A binder for this site on a bacterial 8-oxo-dGTP diphosphatase faces a mixed chemical problem. The surface, built from strands, loops and a short stretch of helix, sets hydrophobic side chains among charged and polar ones. The binder has to shield the greasy parts from water without stranding polar groups that need hydrogen-bond partners. Nothing here rests on a binding measurement: every structure and every effect is a prediction.

Target sequence: MNLSPDTGKYPRLDVVCAVIRDGDQYLACQRSEIMREPLLWEFPGGKIEKGESLSLALHREVLEELTAKVTIRGILRPSVSLQNQKLIYLHPLLCTWQDDGIFALKEHKSFQWVKPDRFFSLKWCPPDVDILERLQDSQLESTQWWR

Starting binder, a 65-residue helical miniprotein: MTRRENIRYMAEMLVENIKPPNGLTNEIVLKDLQEIVEEIGKDVYTKEEIEEDKKFVEEVLKELQ

Folding the sequences together gives this model.
Amino acid sequence: MNLSPDTGKYPRLDVVCAVIRDGDQYLACQRSEIMREPLLWEFPGGKIEKGESLSLALHREVLEELTAKVTIRGILRPSVSLQNQKLIYLHPLLCTWQDDGIFALKEHKSFQWVKPDRFFSLKWCPPDVDILERLQDSQLESTQWWR
Amino acid sequence: MTRRENIRYMAEMLVENIKPPNGLTNEIVLKDLQEIVEEIGKDVYTKEEIEEDKKFVEEVLKELQ
């Protein structure tokens, strides 16, 4: 069960993440040893800055973290969770590579391309788990967005 | 879902899940979604079809307010 309507007493943090698909695989990035929640896997992304739209934040974070450009294909409902006394709204945006898919990790330790049936062979950050479960169940809906 | 149903879905997600105080206004939401619709459609649809979709975005956002 998600959080109740009286969640307004916790500070809210809005975060975007890039759900990058290439073929039938998704890009997972591993957090470094020096990050909070080290070595867990996540979709790359970061905090939305004041006045920044979702698409602007997404493109900025992908450039910063992956040195790459993506095309946004859709917006999914956020994963809403309470983490360290903050309400985290993790907004996933469906993406494909804008060019050849050449990228370089700037802050993450490593990456892996993962098919949906292998998502949980990796240990993910808690907010990302909800998104992963939906991607396994709603692949037909995401397919319509690629047209 | 059809193309127009997808546009409505995205608009609903933005309106329901992105609100002040993070600074997103109706104008920013409109521009953001119109840019996404153009990006999705530029290699698939004609310019005329994309402009119709962008007009539809505006109509849907008015309905949701």

In the starting model, the binder's first helix lays M10 on target G74, M13 on target R77, L14 on target L54 and I75, N17 on target P78, and I18 on target L54 and H91. Its second helix runs from target S53 to target R73. Each variant is compared with the parent, meaning the best design up to that point, and mutations always refer to the binder.

## Variant 1: V57L

V57L is expected to reduce affinity. The valine sits in the binder's third helix and has no steady contact with the target, and the leucine variant cannot be placed with confidence. The longer side chain may disturb the binder's own packing, but the contacts offer no explanation. Valine stays.

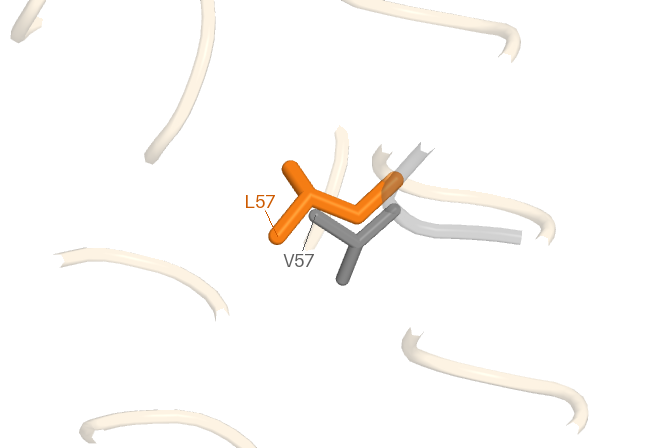
V57L, with no target residue near enough to draw; the close-ups show the old side chain in gray, the new one in orange and target residues in blue. Here and below, any dashes link polar atoms that lie close in one sampled model; the text counts only contacts that most of the models share.

## Variant 2: I28L

With I28L, predicted affinity is about unchanged. I28, in the second helix, rests against target S53. Leucine offers the same hydrophobic bulk with different branching, which could make it a fair substitute, although its binding mode is too uncertain to confirm that. The parent is kept.

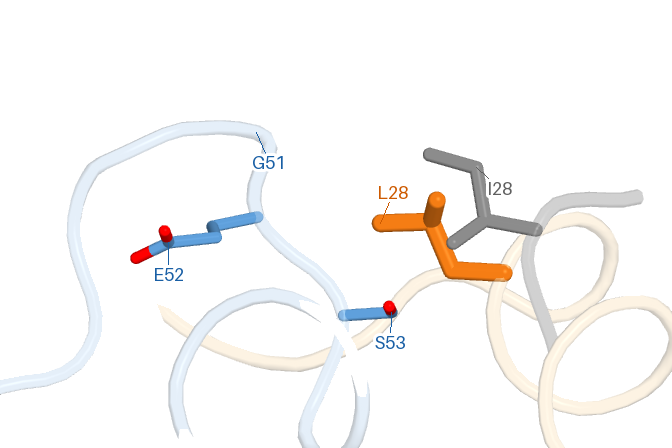
I28L beside target G51, E52 and S53.

## Variant 3: D32Q

D32Q is expected to leave affinity much as it is. From the second helix, D32 packs against target S53 and hydrogen-bonds to target S55 and the backbone of target L54. Glutamine is longer and neutral but can still form hydrogen bonds. No reliable model shows whether it does so here, and the aspartate is retained.

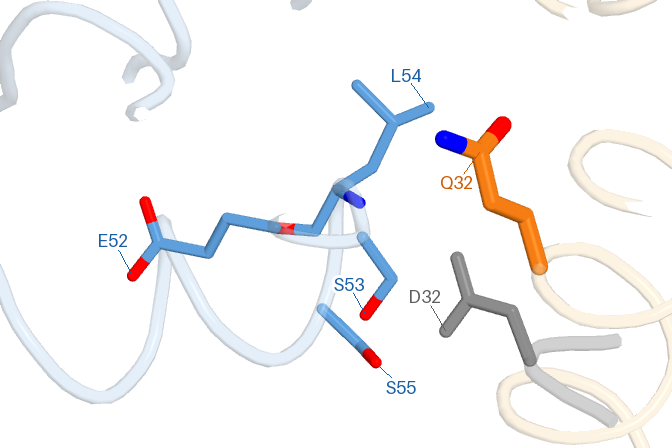
D32Q with target E52, S53, L54 and S55.

## Variant 4: N22Q

No real change in affinity is predicted for N22Q. At the end of the first helix, N22 only grazes target D14, and glutamine has no persistent target contact. Lengthening the amide side chain apparently costs little because it contributes little. The mutation is not adopted.

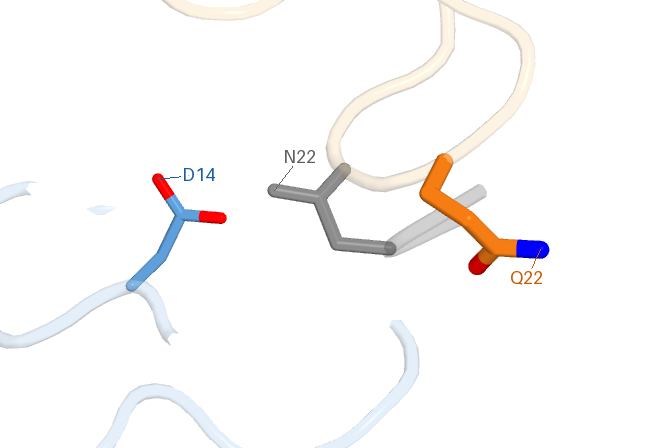
N22Q near target D14.

## Variant 5: I40W

I40W has little expected effect on affinity. I40 lies late in the second helix, against target R73. An aromatic ring can in principle lie along an arginine side chain, but the tryptophan variant gives no dependable picture of the complex, so added bulk shows no benefit here. The starting design remains the parent.

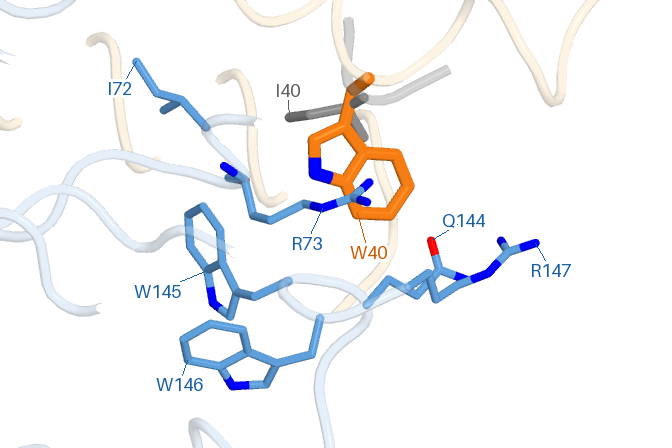
I40W with target I72, R73 and Q144 through R147.

## Variant 6: L14M/I40Y

Together, L14M/I40Y are expected to enhance affinity. In the first helix, methionine covers target L54 and I75 just as leucine does, and in the second, tyrosine takes over the contact with target R73. Elsewhere, binder M13 reaches target L76 and binder E39 gains a hydrogen bond to target Q98, while binder I36 loses target I75.

Flexible methionine may settle more easily on the hydrophobic patch, and tyrosine offers the arginine a flat face with a polar edge. This comparison alone cannot divide the credit. Both mutations enter the new parent.

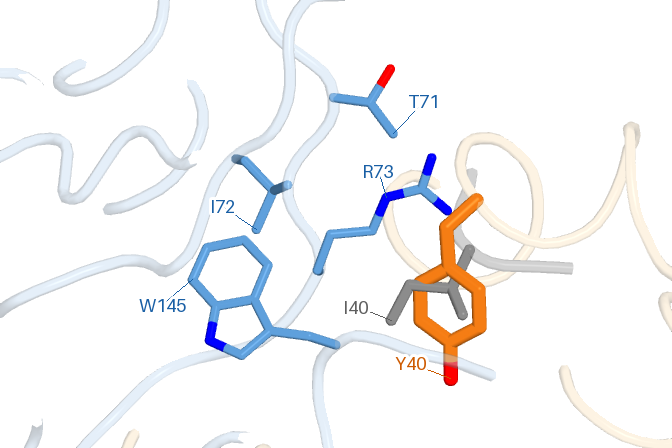
The I40Y mutation of this pair, with target T71, I72, R73 and W145.

## Variant 7: M1S/N22D

The pair M1S/N22D is expected to reduce affinity. In the parent, the terminal M1 brushes target T143 and Q144, and N22 brushes target R12 and D14. The variant has no trustworthy bound structure. A new negative charge near target D14 could be unfavorable, though target R12 might offset it, and losing the methionine could matter too. Neither mutation can be singled out, and both are dropped.

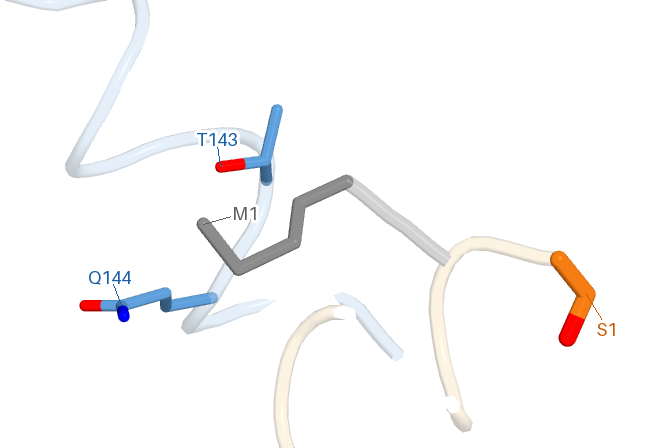
M1S laid onto the parent's pose, near target T143 and Q144.

## Variant 8: N17Y

N17Y is expected to enhance affinity. In the first helix, N17 packs on target P78 and uses its backbone to hydrogen-bond to target R12. Tyrosine preserves both interactions and also reaches target R77 and Y89. Proline and tyrosine rings make good partners for an aromatic side chain, so the gain plausibly comes from covering surface that the small amide leaves open. Y17 is carried forward.

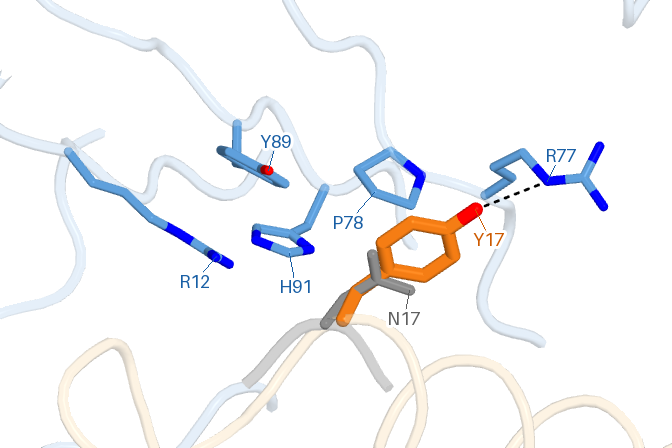
N17Y among target R12, R77, P78, Y89 and H91.

## Variant 9: I18T/Y40V

A large reduction in affinity is expected from I18T/Y40V. Threonine gives up the first-helix contacts that I18 makes with target L54 and H91, and valine touches target W146 in place of the tyrosine's partner, target R73. The whole binder shifts, losing the hydrogen bonds from its N6 to the target R73 backbone and from its Y17 backbone to target R12.

New contacts, including a hydrogen bond from binder Y17 to the target R77 backbone, evidently do not compensate. Two interface side chains shrink at once, so either or both could be responsible. The parent stands.

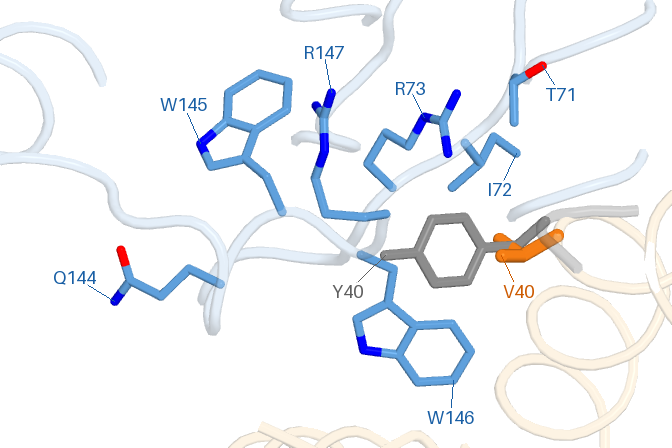
The Y40V mutation of this pair, with target T71 to R73 and Q144 to R147.

## Variant 10: I28G

I28G is expected to reduce affinity sharply. Where isoleucine packs against target S53, glycine hardly reaches it. Nearby contacts rearrange: binder D32 and I36 stop packing on target S55 and pick up target L54 and I75, respectively, while the hydrogen bond from binder N6 to target R73 disappears.

Glycine removes the side chain and also favors helices poorly. Since leucine is tolerated in the starting design, the likely need is for bulk that supports the second helix, rather than for isoleucine's exact shape. I28 stays.

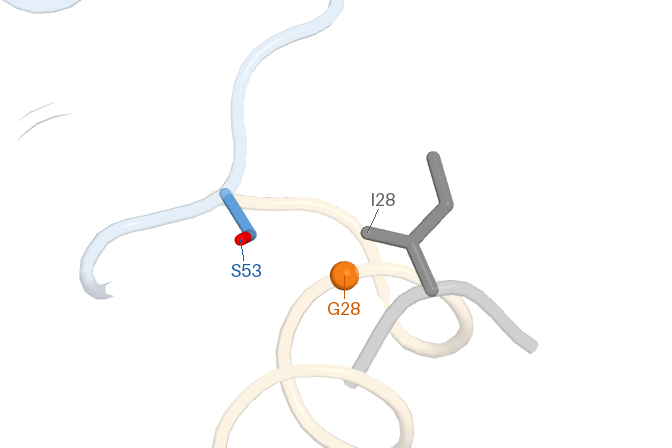
I28G next to target S53.

## Variant 11: M10L

Although chemically conservative, M10L is expected to reduce affinity greatly. M10 extends from the first helix onto target G74 and I75, whereas the leucine variant finds no convincing placement. A glycine leaves the target's backbone exposed, and slim, unbranched methionine may lie against it in a way that forked leucine cannot. The methionine is kept.

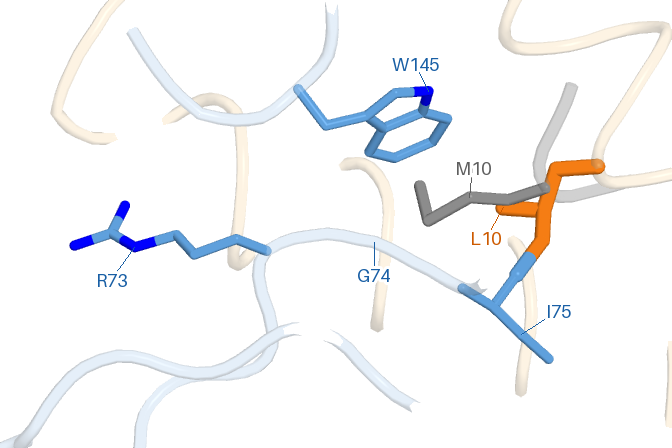
M10L facing target R73, G74, I75 and W145.

## Variant 12: I18T

On its own, I18T is expected to reduce affinity by a wide margin. The parent's isoleucine spans target L54 and H91, and with threonine the bound arrangement becomes uncertain. Threonine keeps the branching but is shorter and brings a hydroxyl to a largely nonpolar contact, which probably suits it badly. This mutation is thus enough for a large predicted loss without Y40V, though that does not show Y40V to be harmless. Isoleucine remains.

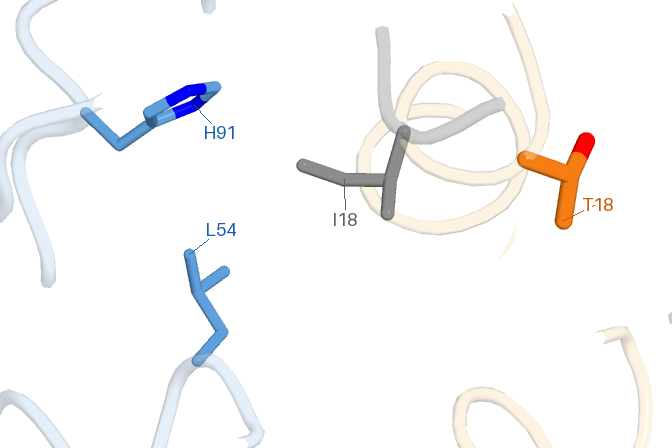
I18T laid onto the parent's pose, with target L54 and H91.

## Variant 13: V44L

V44L is expected to enhance affinity. In the loop after the second helix, valine makes no lasting target contact, while the longer leucine just reaches target R73 and W145. Binder P21 also comes to rest on target R12, although binder I28 and D32 lose their packing on target S53 and S55, respectively. Extra hydrophobic reach toward the tryptophan may help, but so light a touch is only a partial explanation. L44 joins the parent.

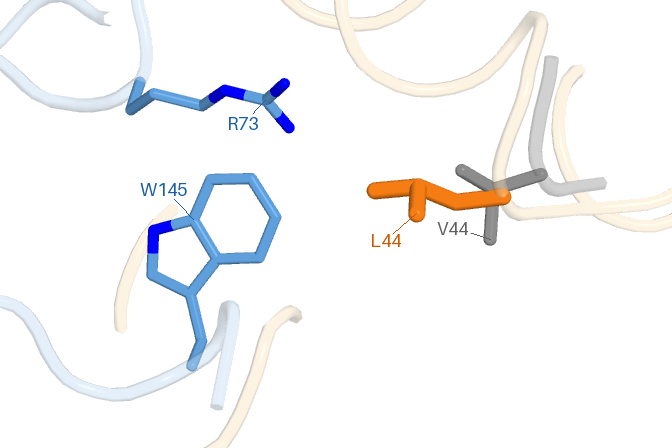
V44L near target R73 and W145.

## Variant 14: Y40I

Restoring the original residue with Y40I is expected to reduce affinity. Tyrosine now packs on target R73 and W145, whereas isoleucine touches target R73 and W146. Binder R3, N6 and I7 also gain contact with target W146, but the hydrogen bonds from binder N6 to the target R73 backbone and from binder E39 to target Q98 are lost.

This isolates position 40 and suggests that tyrosine contributes to the gain predicted for L14M/I40Y. Given the neutral result for tryptophan in the starting design, its particular size or polar tip may matter more than aromatic character alone. Y40 is retained.

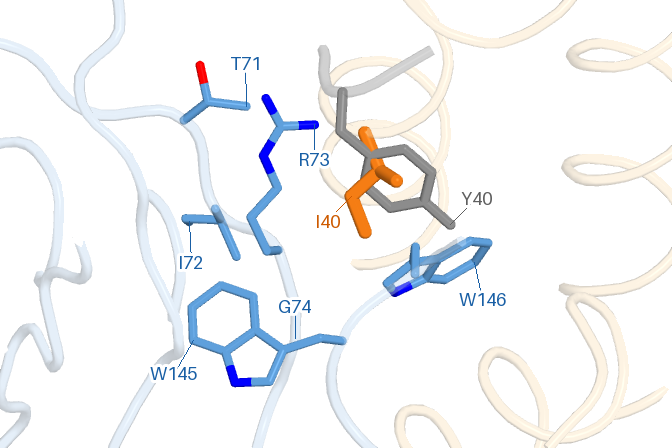
Y40I with target T71 through G74, W145 and W146.

## Variant 15: M14Y

M14Y is expected to enhance affinity substantially. Methionine lies on target L54 and I75. Tyrosine gives up target I75 but still packs on target L54 and adds a hydrogen bond to that residue's backbone. Binder N22 now forms a backbone-to-backbone hydrogen bond with target G51, binder L44 settles onto target W145, and binder D32 regains packing on target S55. Binder Y17 loses target R77, and binder D32 loses a hydrogen bond to target S53.

Tyrosine seems to answer both sides of the site's chemistry, with a ring to cover the leucine and a hydroxyl to satisfy the backbone beside it. Neither leucine nor methionine has such a polar tip. This variant becomes the parent.

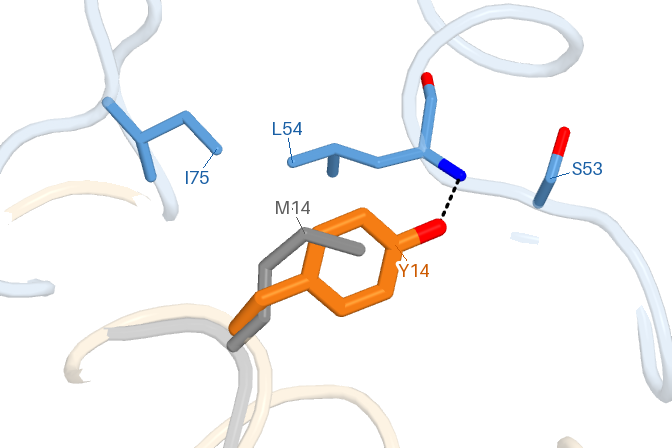
M14Y with target S53, L54 and I75.

## Variant 16: M10I

For M10I, the expectation is a steep reduction in affinity. Isoleucine touches target I75 and W145 but leaves target G74, which methionine covers. Binder N6 loses its hydrogen bond to the target R73 backbone, and binder L44 loses target W145. Both branched replacements at position 10 now fare poorly, supporting the inference that this spot needs a long, narrow side chain. M10 is preserved.

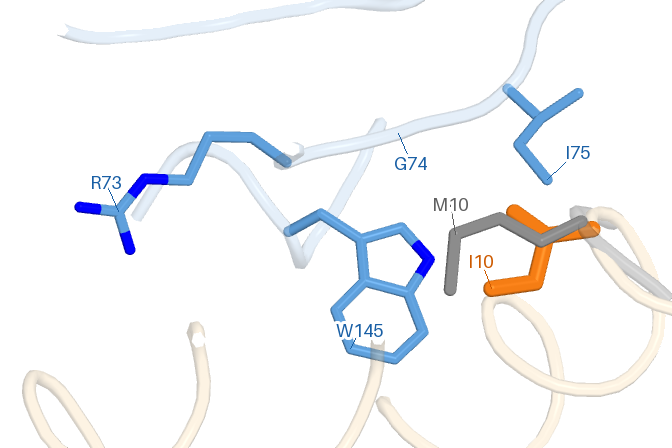
M10I against target R73, G74, I75 and W145.

## Variant 17: Y17F

Y17F should leave affinity essentially unchanged, according to the prediction. Phenylalanine keeps the packing on target P78 and Y89 and the hydrogen bond from its own backbone to target R12, while binder Y40 gains contact with target W145. The ring therefore appears to do the work at position 17, with the hydroxyl dispensable. Without a clear gain, the parent keeps tyrosine.

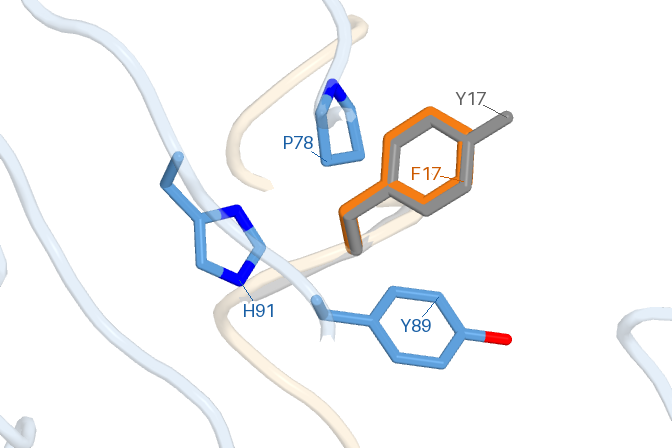
Y17F beside target P78, Y89 and H91.

## Variant 18: Y14M/I28S

Y14M/I28S is expected to reduce affinity markedly. In the parent, Y14 packs on and hydrogen-bonds to target L54, while I28 only skims target S53. The double mutant cannot be positioned reliably. It undoes a strongly favored mutation and removes bulk where glycine is poorly tolerated, so both changes are plausible causes, and their shares are unknown. Neither is kept.

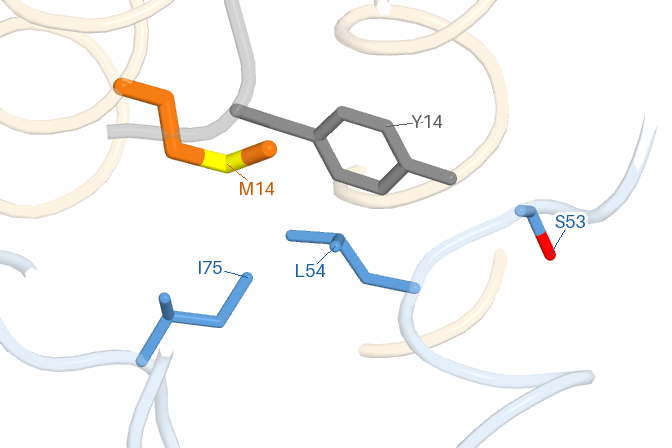
The Y14M mutation of this pair, with target S53, L54 and I75.

## What this target wants

The best design is variant 15, which differs from the start by L14Y/N17Y/I40Y/V44L. Its interface is modelled with confidence, and its expected affinity is far higher than that of the starting binder.

Final sequence: MTRRENIRYMAEMYVEYIKPPNGLTNEIVLKDLQEIVEEYGKDLYTKEEIEEDKKFVEEVLKELQ

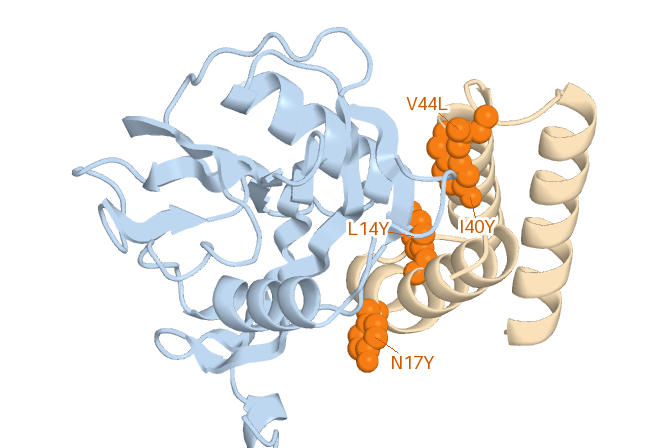
The final complex, with the target in pale blue, the binder in pale orange and the side chains that differ from the start as orange spheres.

The predictions favor an interface carried mainly by the binder's first helix. They call for slender methionine at position 10 over target G74 and I75, and tyrosine at 14 to pair packing on target L54 with a hydrogen bond to its backbone. Position 17 does well with either tyrosine or phenylalanine against target P78 and Y89, and position 18 with hydrophobic isoleucine against target L54 and H91.

Beyond that helix, they favor a bulky aliphatic residue at 28, tyrosine at 40 beside target R73, and leucine at 44 reaching target W145. Binder D32 hydrogen-bonds to target L54 and S55 in the model, although the neutral result for glutamine leaves the need for its charge unproven.

The changes to avoid, on these predictions, are branched side chains at 10, threonine at 18, glycine at 28 and a return to isoleucine at 40. Leucine at 57 is also disfavored despite lying away from the target, as are the combinations M1S/N22D and Y14M/I28S.